# Tuning an antibody against an acyl carrier protein

The target is an acyl carrier protein from Comamonadaceae.

Target sequence: MTDDPLIPWLRSELARLLDVPTDRIAADTQILELGLDSLAAVRLCGTISEKVGFDVDPMLVFDFPTIDEMVTHLRGLASATEPNA

Starting antibody Fv, numbered sequentially along each chain: VH: DVQLQESGPSLVKPSQTLSLTCSVTGDSISGDIWSWIRKFPGNRLEYMGYVFDEEVKYYNPSLKSRISITRDTSKNQYYLDLNSVTTEDTATYYCANLQKAYWGQGTLVTVSA VL: DIVLTQSPATLSVTPGNSVSLSCRASQSISNKLHWYQQKSHESPRLLIKAASTRLSGIPSRFSGSGSGTDFTLSINSVETEDFGMYFCQQVYGSPRTFGGGTKLEIK

Predicted structure:
Amino acid sequence: MTDDPLIPWLRSELARLLDVPTDRIAADTQILELGLDSLAAVRLCGTISEKVGFDVDPMLVFDFPTIDEMVTHLRGLASATEPNA
Amino acid sequence: DVQLQESGPSLVKPSQTLSLTCSVTGDSISGDIWSWIRKFPGNRLEYMGYVFDEEVKYYNPSLKSRISITRDTSKNQYYLDLNSVTTEDTATYYCANLQKAYWGQGTLVTVSA
Amino acid sequence: DIVLTQSPATLSVTPGNSVSLSCRASQSISNKLHWYQQKSHESPRLLIKAASTRLSGIPSRFSGSGSGTDFTLSINSVETEDFGMYFCQQVYGSPRTFGGGTKLEIK
């Protein structure tokens, strides 16, 4: 489960948004503690929506504040919304 | 010190639009998420939606054809418009910033002929 | 919508005794449940976020536990200012939903 391709993708996106090296961001890092403001968090959720192919609530980062939590939640939503694709 | 204050009419007739203002002091509304919640008689709470900016908003699907949430950053206010109200929309309406745990005092709106 | 069922609807307690309030979700919501207190004529007050994280300024007699579908708010040694309504709220699914509330009243 730790090799979900969303994990390195999110790490890269966050590193870009925060202008930090990717090795400063672990999958269990509390994202809001890295200085991600509300505007950046909302923009990230828009980018995630494009990546996963369904609408993601802009509150995602506030309610699921680590990459691990976000990925687990996103995969749960995808399973629930497309049972017979 | 951050304060949120609801204002607007306390009585609205059926089929009209319920319009409320939340005035925020002590913090800027720009760059943050601002919500409306209502409490019906009998203590049932309903999350209505939020505004972030002119493009990023959320409306509870149970209300989405009737609700609009907007903001005016120059006045540091955000607004609720609920169209085509019925007596079932009688409730106490709260504005809130849920992430920062700020709540207004609430304003009772009665919908009655 | 994710339904939250709170029980009991009313809980009568003598100050000094301890109580537990239940919130059950219709599906797993991980730990994404908040607890609010609302006293008469006041706005809701957030006590516990994410099932167990007590907010700053909230007395330590309040604690939360649970994950998945079953959640508990515990109040050790209830004080007279604790009487009022208690609501759980889930923030896992959209829309966010609240439980029907538990009224804590003096016995």

All structures and binding effects here are computed predictions, not experimental measurements.

## Heavy-chain I33->V

Heavy-chain I33, in CDR-H1, rests against target M59 and F62. Would you estimate that valine strengthens, weakens or preserves binding?

It weakens it greatly, by this prediction. No reliable pose emerges, but the shorter side chain may underfill this hydrophobic patch.

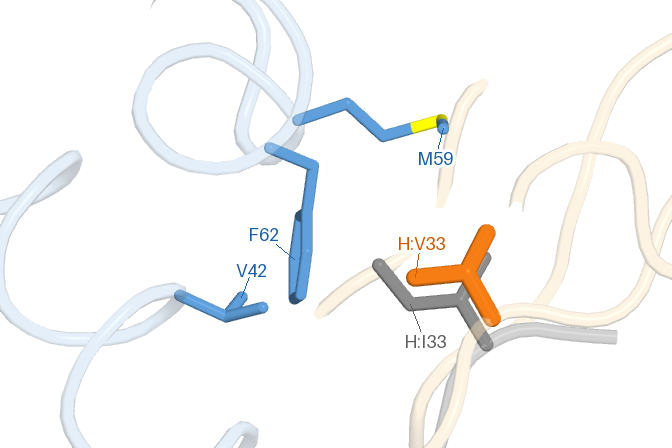
Heavy-chain I33->V, with the old side chain gray, the new one orange and target V42, M59 and F62 blue. Only one of the repeated predictions is pictured each time, with dashes for its possible hydrogen bonds; the discussion ignores those that don't recur across predictions.

## Heavy-chain V56->S + Q99->L

Heavy-chain V56 (CDR-H2) contacts target V42 and P58, while heavy-chain Q99 (CDR-H3) meets target F62. What happens to binding in this mutant?

Predicted binding drops sharply, and the new contacts are uncertain. Small, polar serine may sacrifice hydrophobic packing, though neither mutation is tested alone.

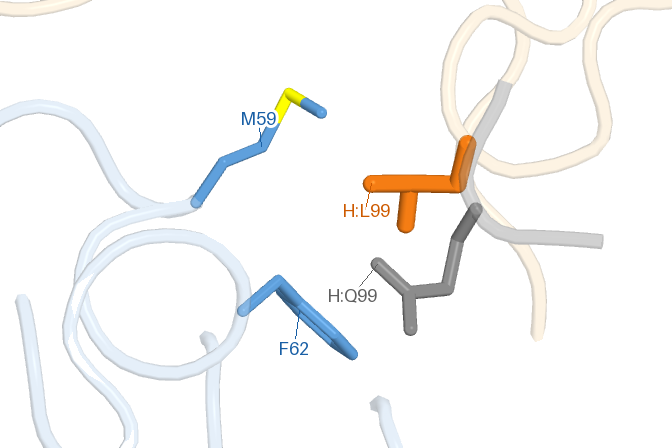
Heavy-chain Q99->L beside target M59 and F62.

## Light-chain Y92->N

Light-chain Y92, in CDR-L3, lies against target F64 and H73. Should asparagine here go into affinity maturation?

No; it is predicted to undermine binding. The pose is unsettled, but asparagine probably cannot replace a broad ring against two aromatic neighbors.

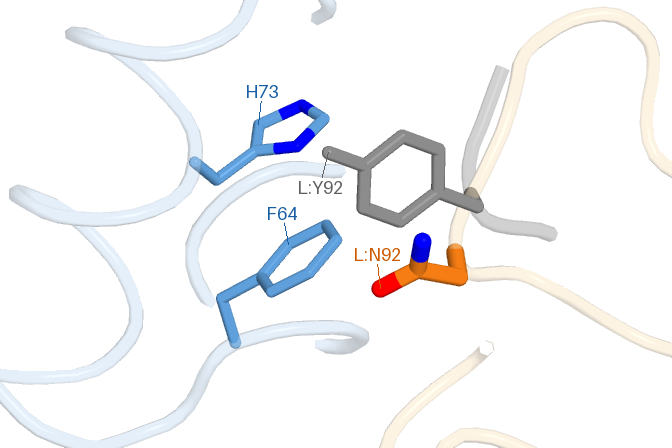
Light-chain Y92->N beside target F64 and H73.

## Heavy-chain D32->P + light-chain K32->Y

Heavy-chain D32 (CDR-H1) grazes target S38. Light-chain K32 (CDR-L1) contacts target D63 and F64, hydrogen-bonds to the D63 backbone and forms a salt bridge with E69. How should this mutant compare with the current lead?

Binding is expected to be severely impaired. No dependable pose results; tyrosine forfeits the positive charge, and proline may distort its loop.

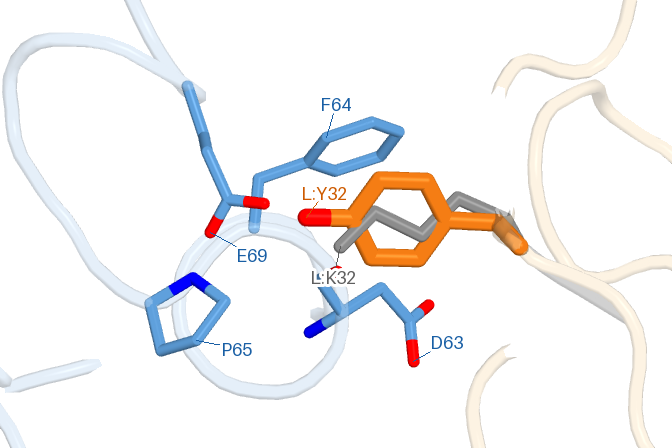
Light-chain K32->Y laid onto the earlier pose, with target D63, F64, P65 and E69.

## Heavy-chain V56->S + light-chain V91->Y

Heavy-chain V56 touches target V42 and P58, and light-chain V91 (CDR-L3) touches target D63. Does this pair strengthen, weaken or preserve binding?

It roughly preserves it, by this prediction, and is not kept. Serine only brushes valine's partners, tyrosine maintains the D63 contact, and light-chain R96 gains a salt bridge to target D57. Losses and gains may cancel.

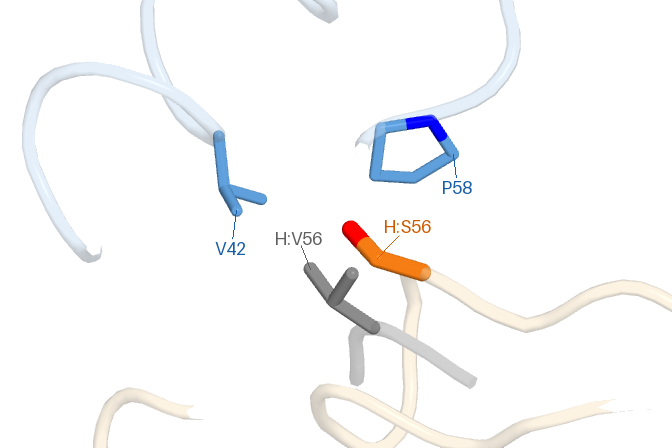
Heavy-chain V56->S beside target V42 and P58.

## Heavy-chain Q99->L + light-chain N31->H

Heavy-chain Q99 leans on target F62, while light-chain N31 (CDR-L1) scarcely reaches target E69. What happens to binding?

It is predicted to go down. Without a trustworthy pose, the cause stays open.

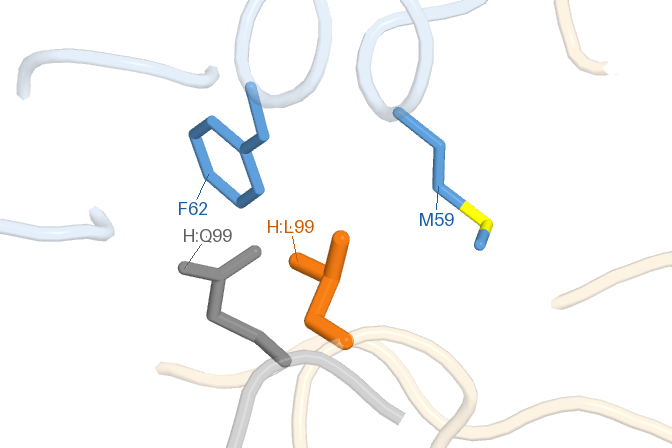
Heavy-chain Q99->L near target M59 and F62.

## Heavy-chain Q99->L + light-chain V91->Y

The original glutamine and valine contact target F62 and D63, respectively. Should this combination go forward?

Yes; it boosts predicted binding and becomes the current lead. Leucine reaches target M59 as well as F62, while tyrosine sits against D63. Wider hydrophobic coverage may help, but both mutations have appeared in unsuccessful pairs, so the credit belongs to the combination.

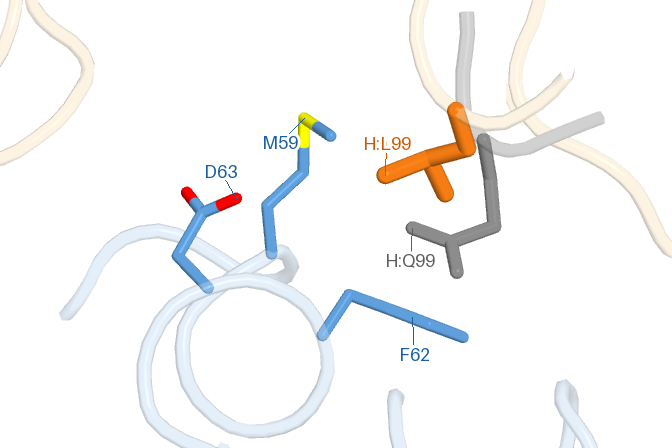
Heavy-chain Q99->L beside target M59, F62 and D63.

## Heavy-chain I33->Y + V56->M

Heavy-chain I33 covers target M59 and F62, and heavy-chain V56 covers target V42 and P58. What do you expect relative to the current lead?

Modelled binding is greatly impaired, with no clear pose. Burying tyrosine's hydroxyl or accommodating the longer methionine could be costly.

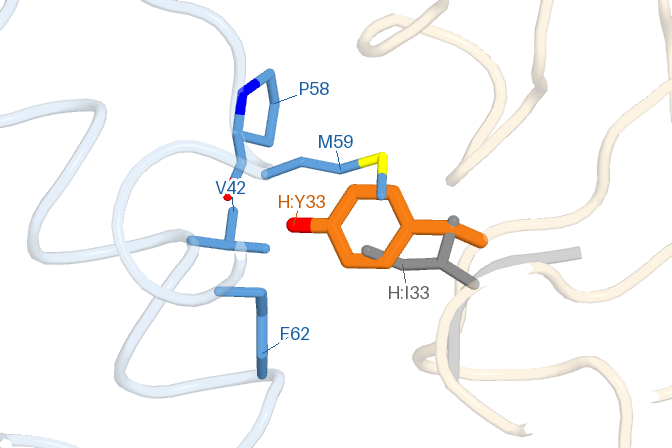
Heavy-chain I33->Y among target V42, P58, M59 and F62.

## Heavy-chain V56->L + light-chain R96->K

Heavy-chain V56 meets target V42 and P58. Light-chain R96 (CDR-L3) lies along target M59 and forms a salt bridge with D63. Do these conservative mutations strengthen, weaken or preserve binding?

They weaken it, by this prediction. The geometry is uncertain, but lysine may lack arginine's reach, or leucine may fit poorly.

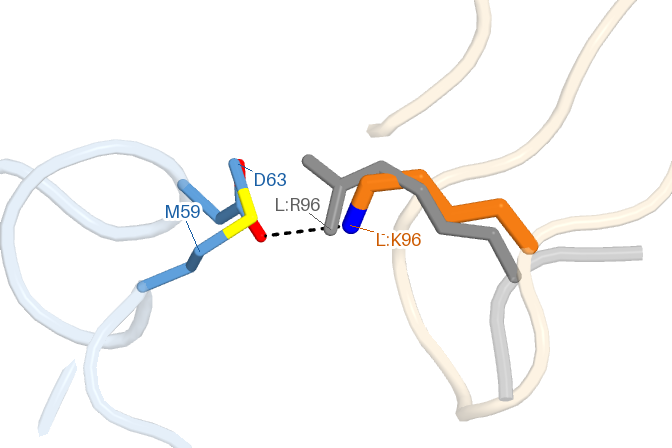
Light-chain R96->K beside target M59 and D63.

## Light-chain Y92->Q + R96->F

In the current lead, light-chain Y92 contacts target F64 and H73, with a backbone hydrogen bond to the latter. Light-chain R96 engages target M59 and D63. What happens when both change?

Computed binding falls steeply, leaving no credible pose. Removing both the tyrosine ring and the charge paired with target D63 is a plausible cause.

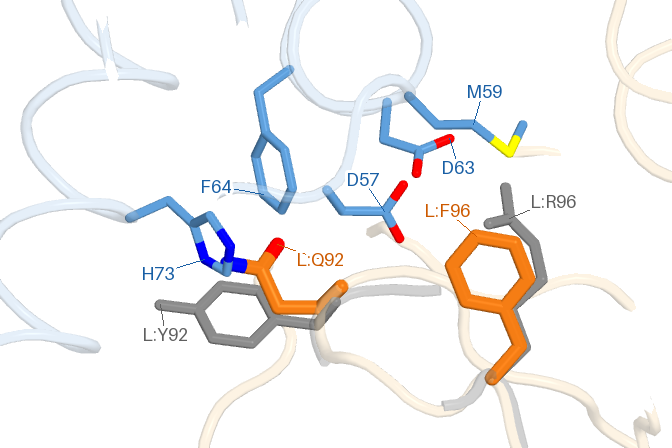
Light-chain Y92->Q + R96->F laid onto the earlier pose, with target D57, M59, D63, F64 and H73.

## Heavy-chain F52->M

Heavy-chain F52, in CDR-H2, presses against target S38, L39 and V42. Does methionine belong in the next round?

It is optional; predicted binding is about the same, and phenylalanine stays. Methionine loses target L39 but retains S38 and V42, suggesting that a flexible hydrophobic group suffices.

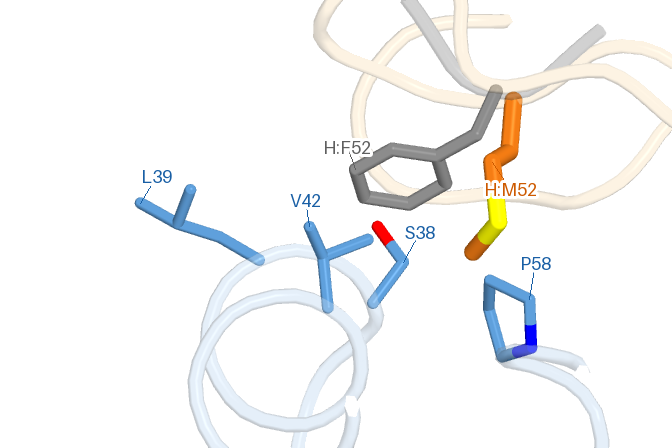
Heavy-chain F52->M beside target S38, L39, V42 and P58.

## Heavy-chain G31->N + Y58->L

Heavy-chain G31 (CDR-H1) skims target S38, and heavy-chain Y58 (CDR-H2) has no consistent partner. How should this mutant compare with the current lead?

Binding is expected to improve, and both mutations are kept. Asparagine lightly touches target S38 and L39, while leucine gains contact with D57. Either may help by extending the interface.

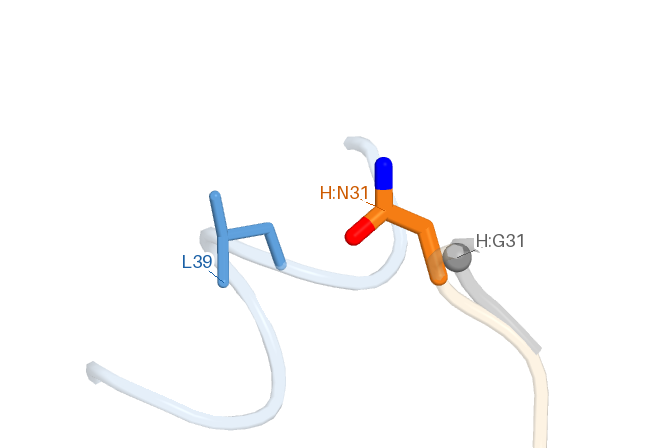
Heavy-chain G31->N beside target L39.

## Heavy-chain N31->G + light-chain Y91->V

Heavy-chain N31 brushes target S38 and L39, and light-chain Y91 rests on target D63. Does reverting both strengthen, weaken or preserve binding?

It weakens it greatly, by this prediction. No firm pose shows why, but at least one of these side chains apparently matters more than its modest contacts suggest.

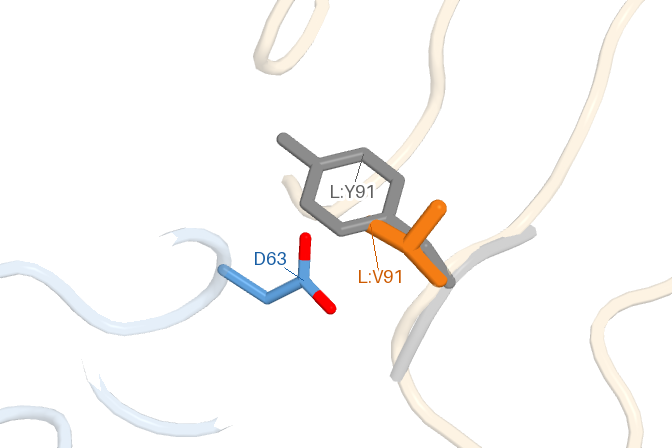
Light-chain Y91->V beside target D63.

## Heavy-chain Y50->R + light-chain Y92->H

Heavy-chain Y50 (CDR-H2) hydrogen-bonds to target D57 and touches M59. Light-chain Y92 contacts target F64 and H73. What happens to binding?

It is predicted to go down. Arginine forms a salt bridge with target D57 and contacts P58 and M59, while histidine makes only a backbone hydrogen bond to H73. Other heavy-chain contacts shift: N31 gains target L39, I33 trades target F62 for V42 and P58, F52 loses target S38, and V56 loses target V42. The new charge pair seemingly cannot repay the lost packing.

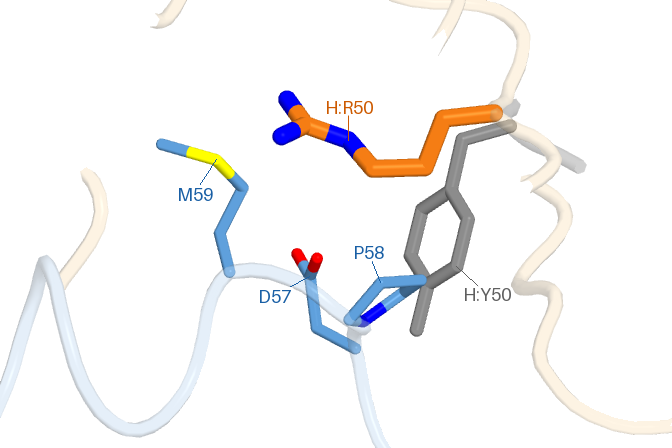
Heavy-chain Y50->R, with the old binder laid onto the new pose beside target D57, P58 and M59.

## Heavy-chain I33->F + light-chain K32->L

Heavy-chain I33 contacts target M59 and F62, while light-chain K32 engages target F64, E69 and the D63 backbone. Should this pair advance?

No; it badly undermines predicted binding. Phenylalanine adds target V42 and P58, but leucine keeps only F64, which light-chain Y92 no longer contacts. Losing lysine's salt bridge and hydrogen bond probably outweighs the added packing.

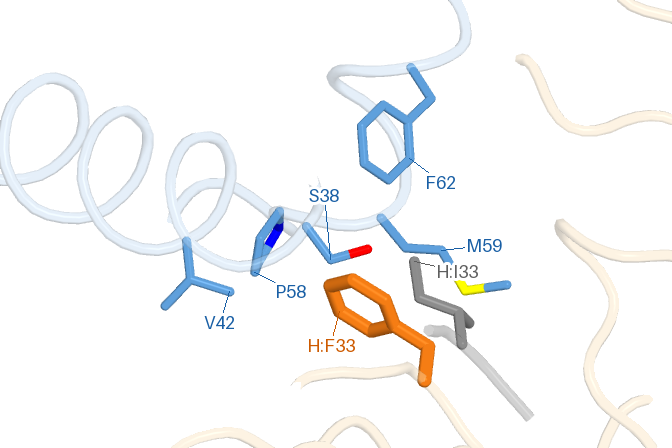
Heavy-chain I33->F among target S38, V42, P58, M59 and F62.

## Heavy-chain V56->M + L99->I

Heavy-chain V56 sits against target V42 and P58, and heavy-chain L99 against target M59 and F62. What do you expect relative to the current lead?

Modelled binding is greatly impaired. Both replacements keep those partners, while heavy-chain N31 gains target L39 and heavy-chain F52 loses target S38. These small shifts do not explain the drop.

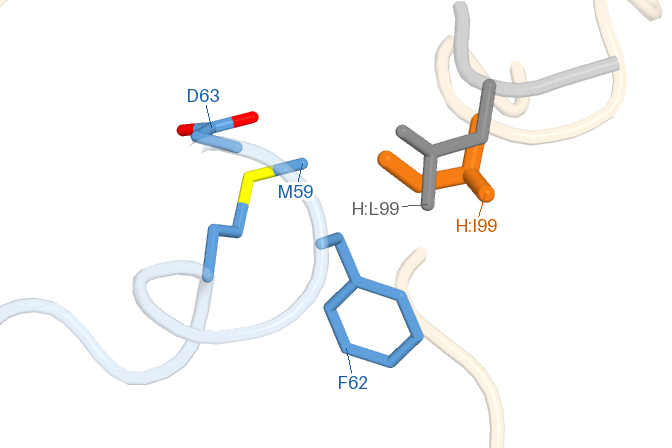
Heavy-chain L99->I beside target M59, F62 and D63.

## Light-chain K32->L + S94->R

Light-chain K32 holds target D63, F64 and E69, while light-chain S94 (CDR-L3) just reaches target D57. Do these mutations strengthen, weaken or preserve binding?

They weaken it severely, by this prediction. The pose is unresolved; losing lysine's polar bonds is again a suspect, though the bulky arginine may contribute.

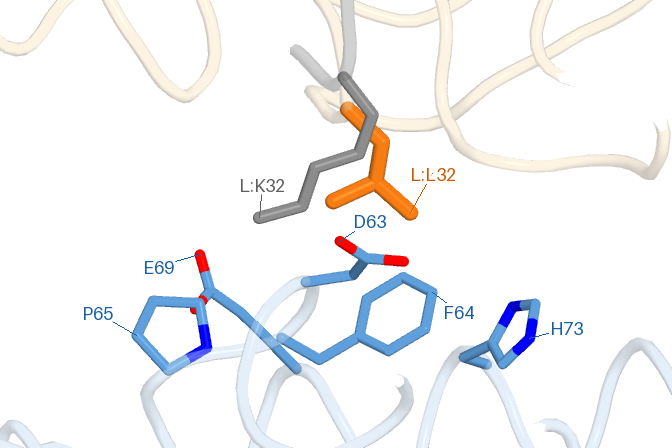
Light-chain K32->L near target D63, F64, P65, E69 and H73.

## Heavy-chain I33->F

Heavy-chain I33 rests on target M59 and F62. What happens to binding with phenylalanine alone?

Predicted binding rises sharply, and the mutation is kept. The ring spans target V42, P58, M59 and F62, apparently filling the hydrophobic patch more completely. This points to light-chain K32->L as the liability in their earlier pairing.

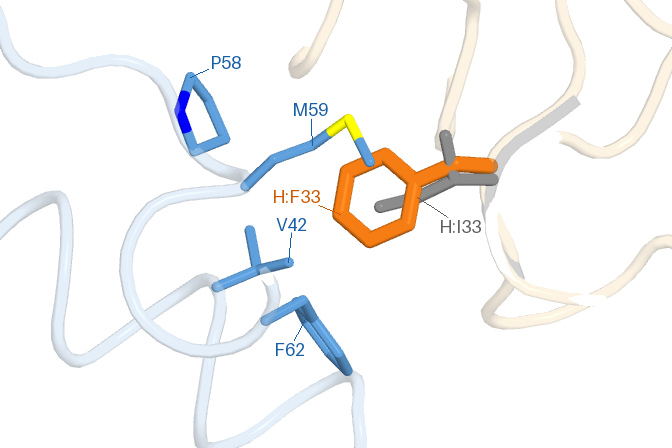
Heavy-chain I33->F among target V42, P58, M59 and F62.

## What this target wants from a binder

The best design carries heavy-chain G31->N + I33->F + Y58->L + Q99->L and light-chain V91->Y. Its interface is confidently modelled, and its predicted binding is far better than the starting antibody's.

Final sequence: VH: DVQLQESGPSLVKPSQTLSLTCSVTGDSISNDFWSWIRKFPGNRLEYMGYVFDEEVKLYNPSLKSRISITRDTSKNQYYLDLNSVTTEDTATYYCANLLKAYWGQGTLVTVSA VL: DIVLTQSPATLSVTPGNSVSLSCRASQSISNKLHWYQQKSHESPRLLIKAASTRLSGIPSRFSGSGSGTDFTLSINSVETEDFGMYFCQQYYGSPRTFGGGTKLEIK

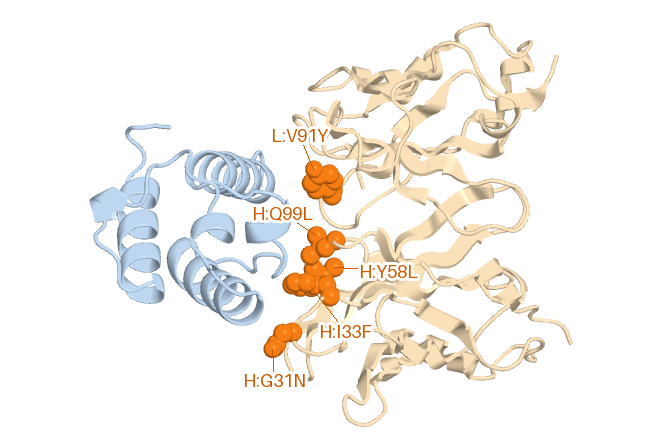
The whole complex, with the target pale blue, the binder pale orange and mutated side chains as orange spheres.

The predictions favor hydrophobic coverage of target V42, P58, M59 and F62 by heavy-chain F33, V56 and L99, with the clearest evidence for F33. Heavy-chain position 52 accepts phenylalanine or methionine. Around this core, heavy-chain Y50 hydrogen-bonds to target D57, heavy-chain L58 rests against that same aspartate, and heavy-chain N31 makes a backbone hydrogen bond with target S38.

On the light chain, they favor positive K32 and R96 opposite target E69 and D63, respectively. They also favor tyrosines at light-chain positions 91 and 92, the first against target D63 and the second against F64 and H73.

They argue against shrinking heavy-chain position 33, replacing light-chain Y92 with a smaller polar residue, or removing either positive charge. Even conservative pairs of mutations can lower predicted binding, and a poor pair can hide a valuable mutation that deserves testing alone.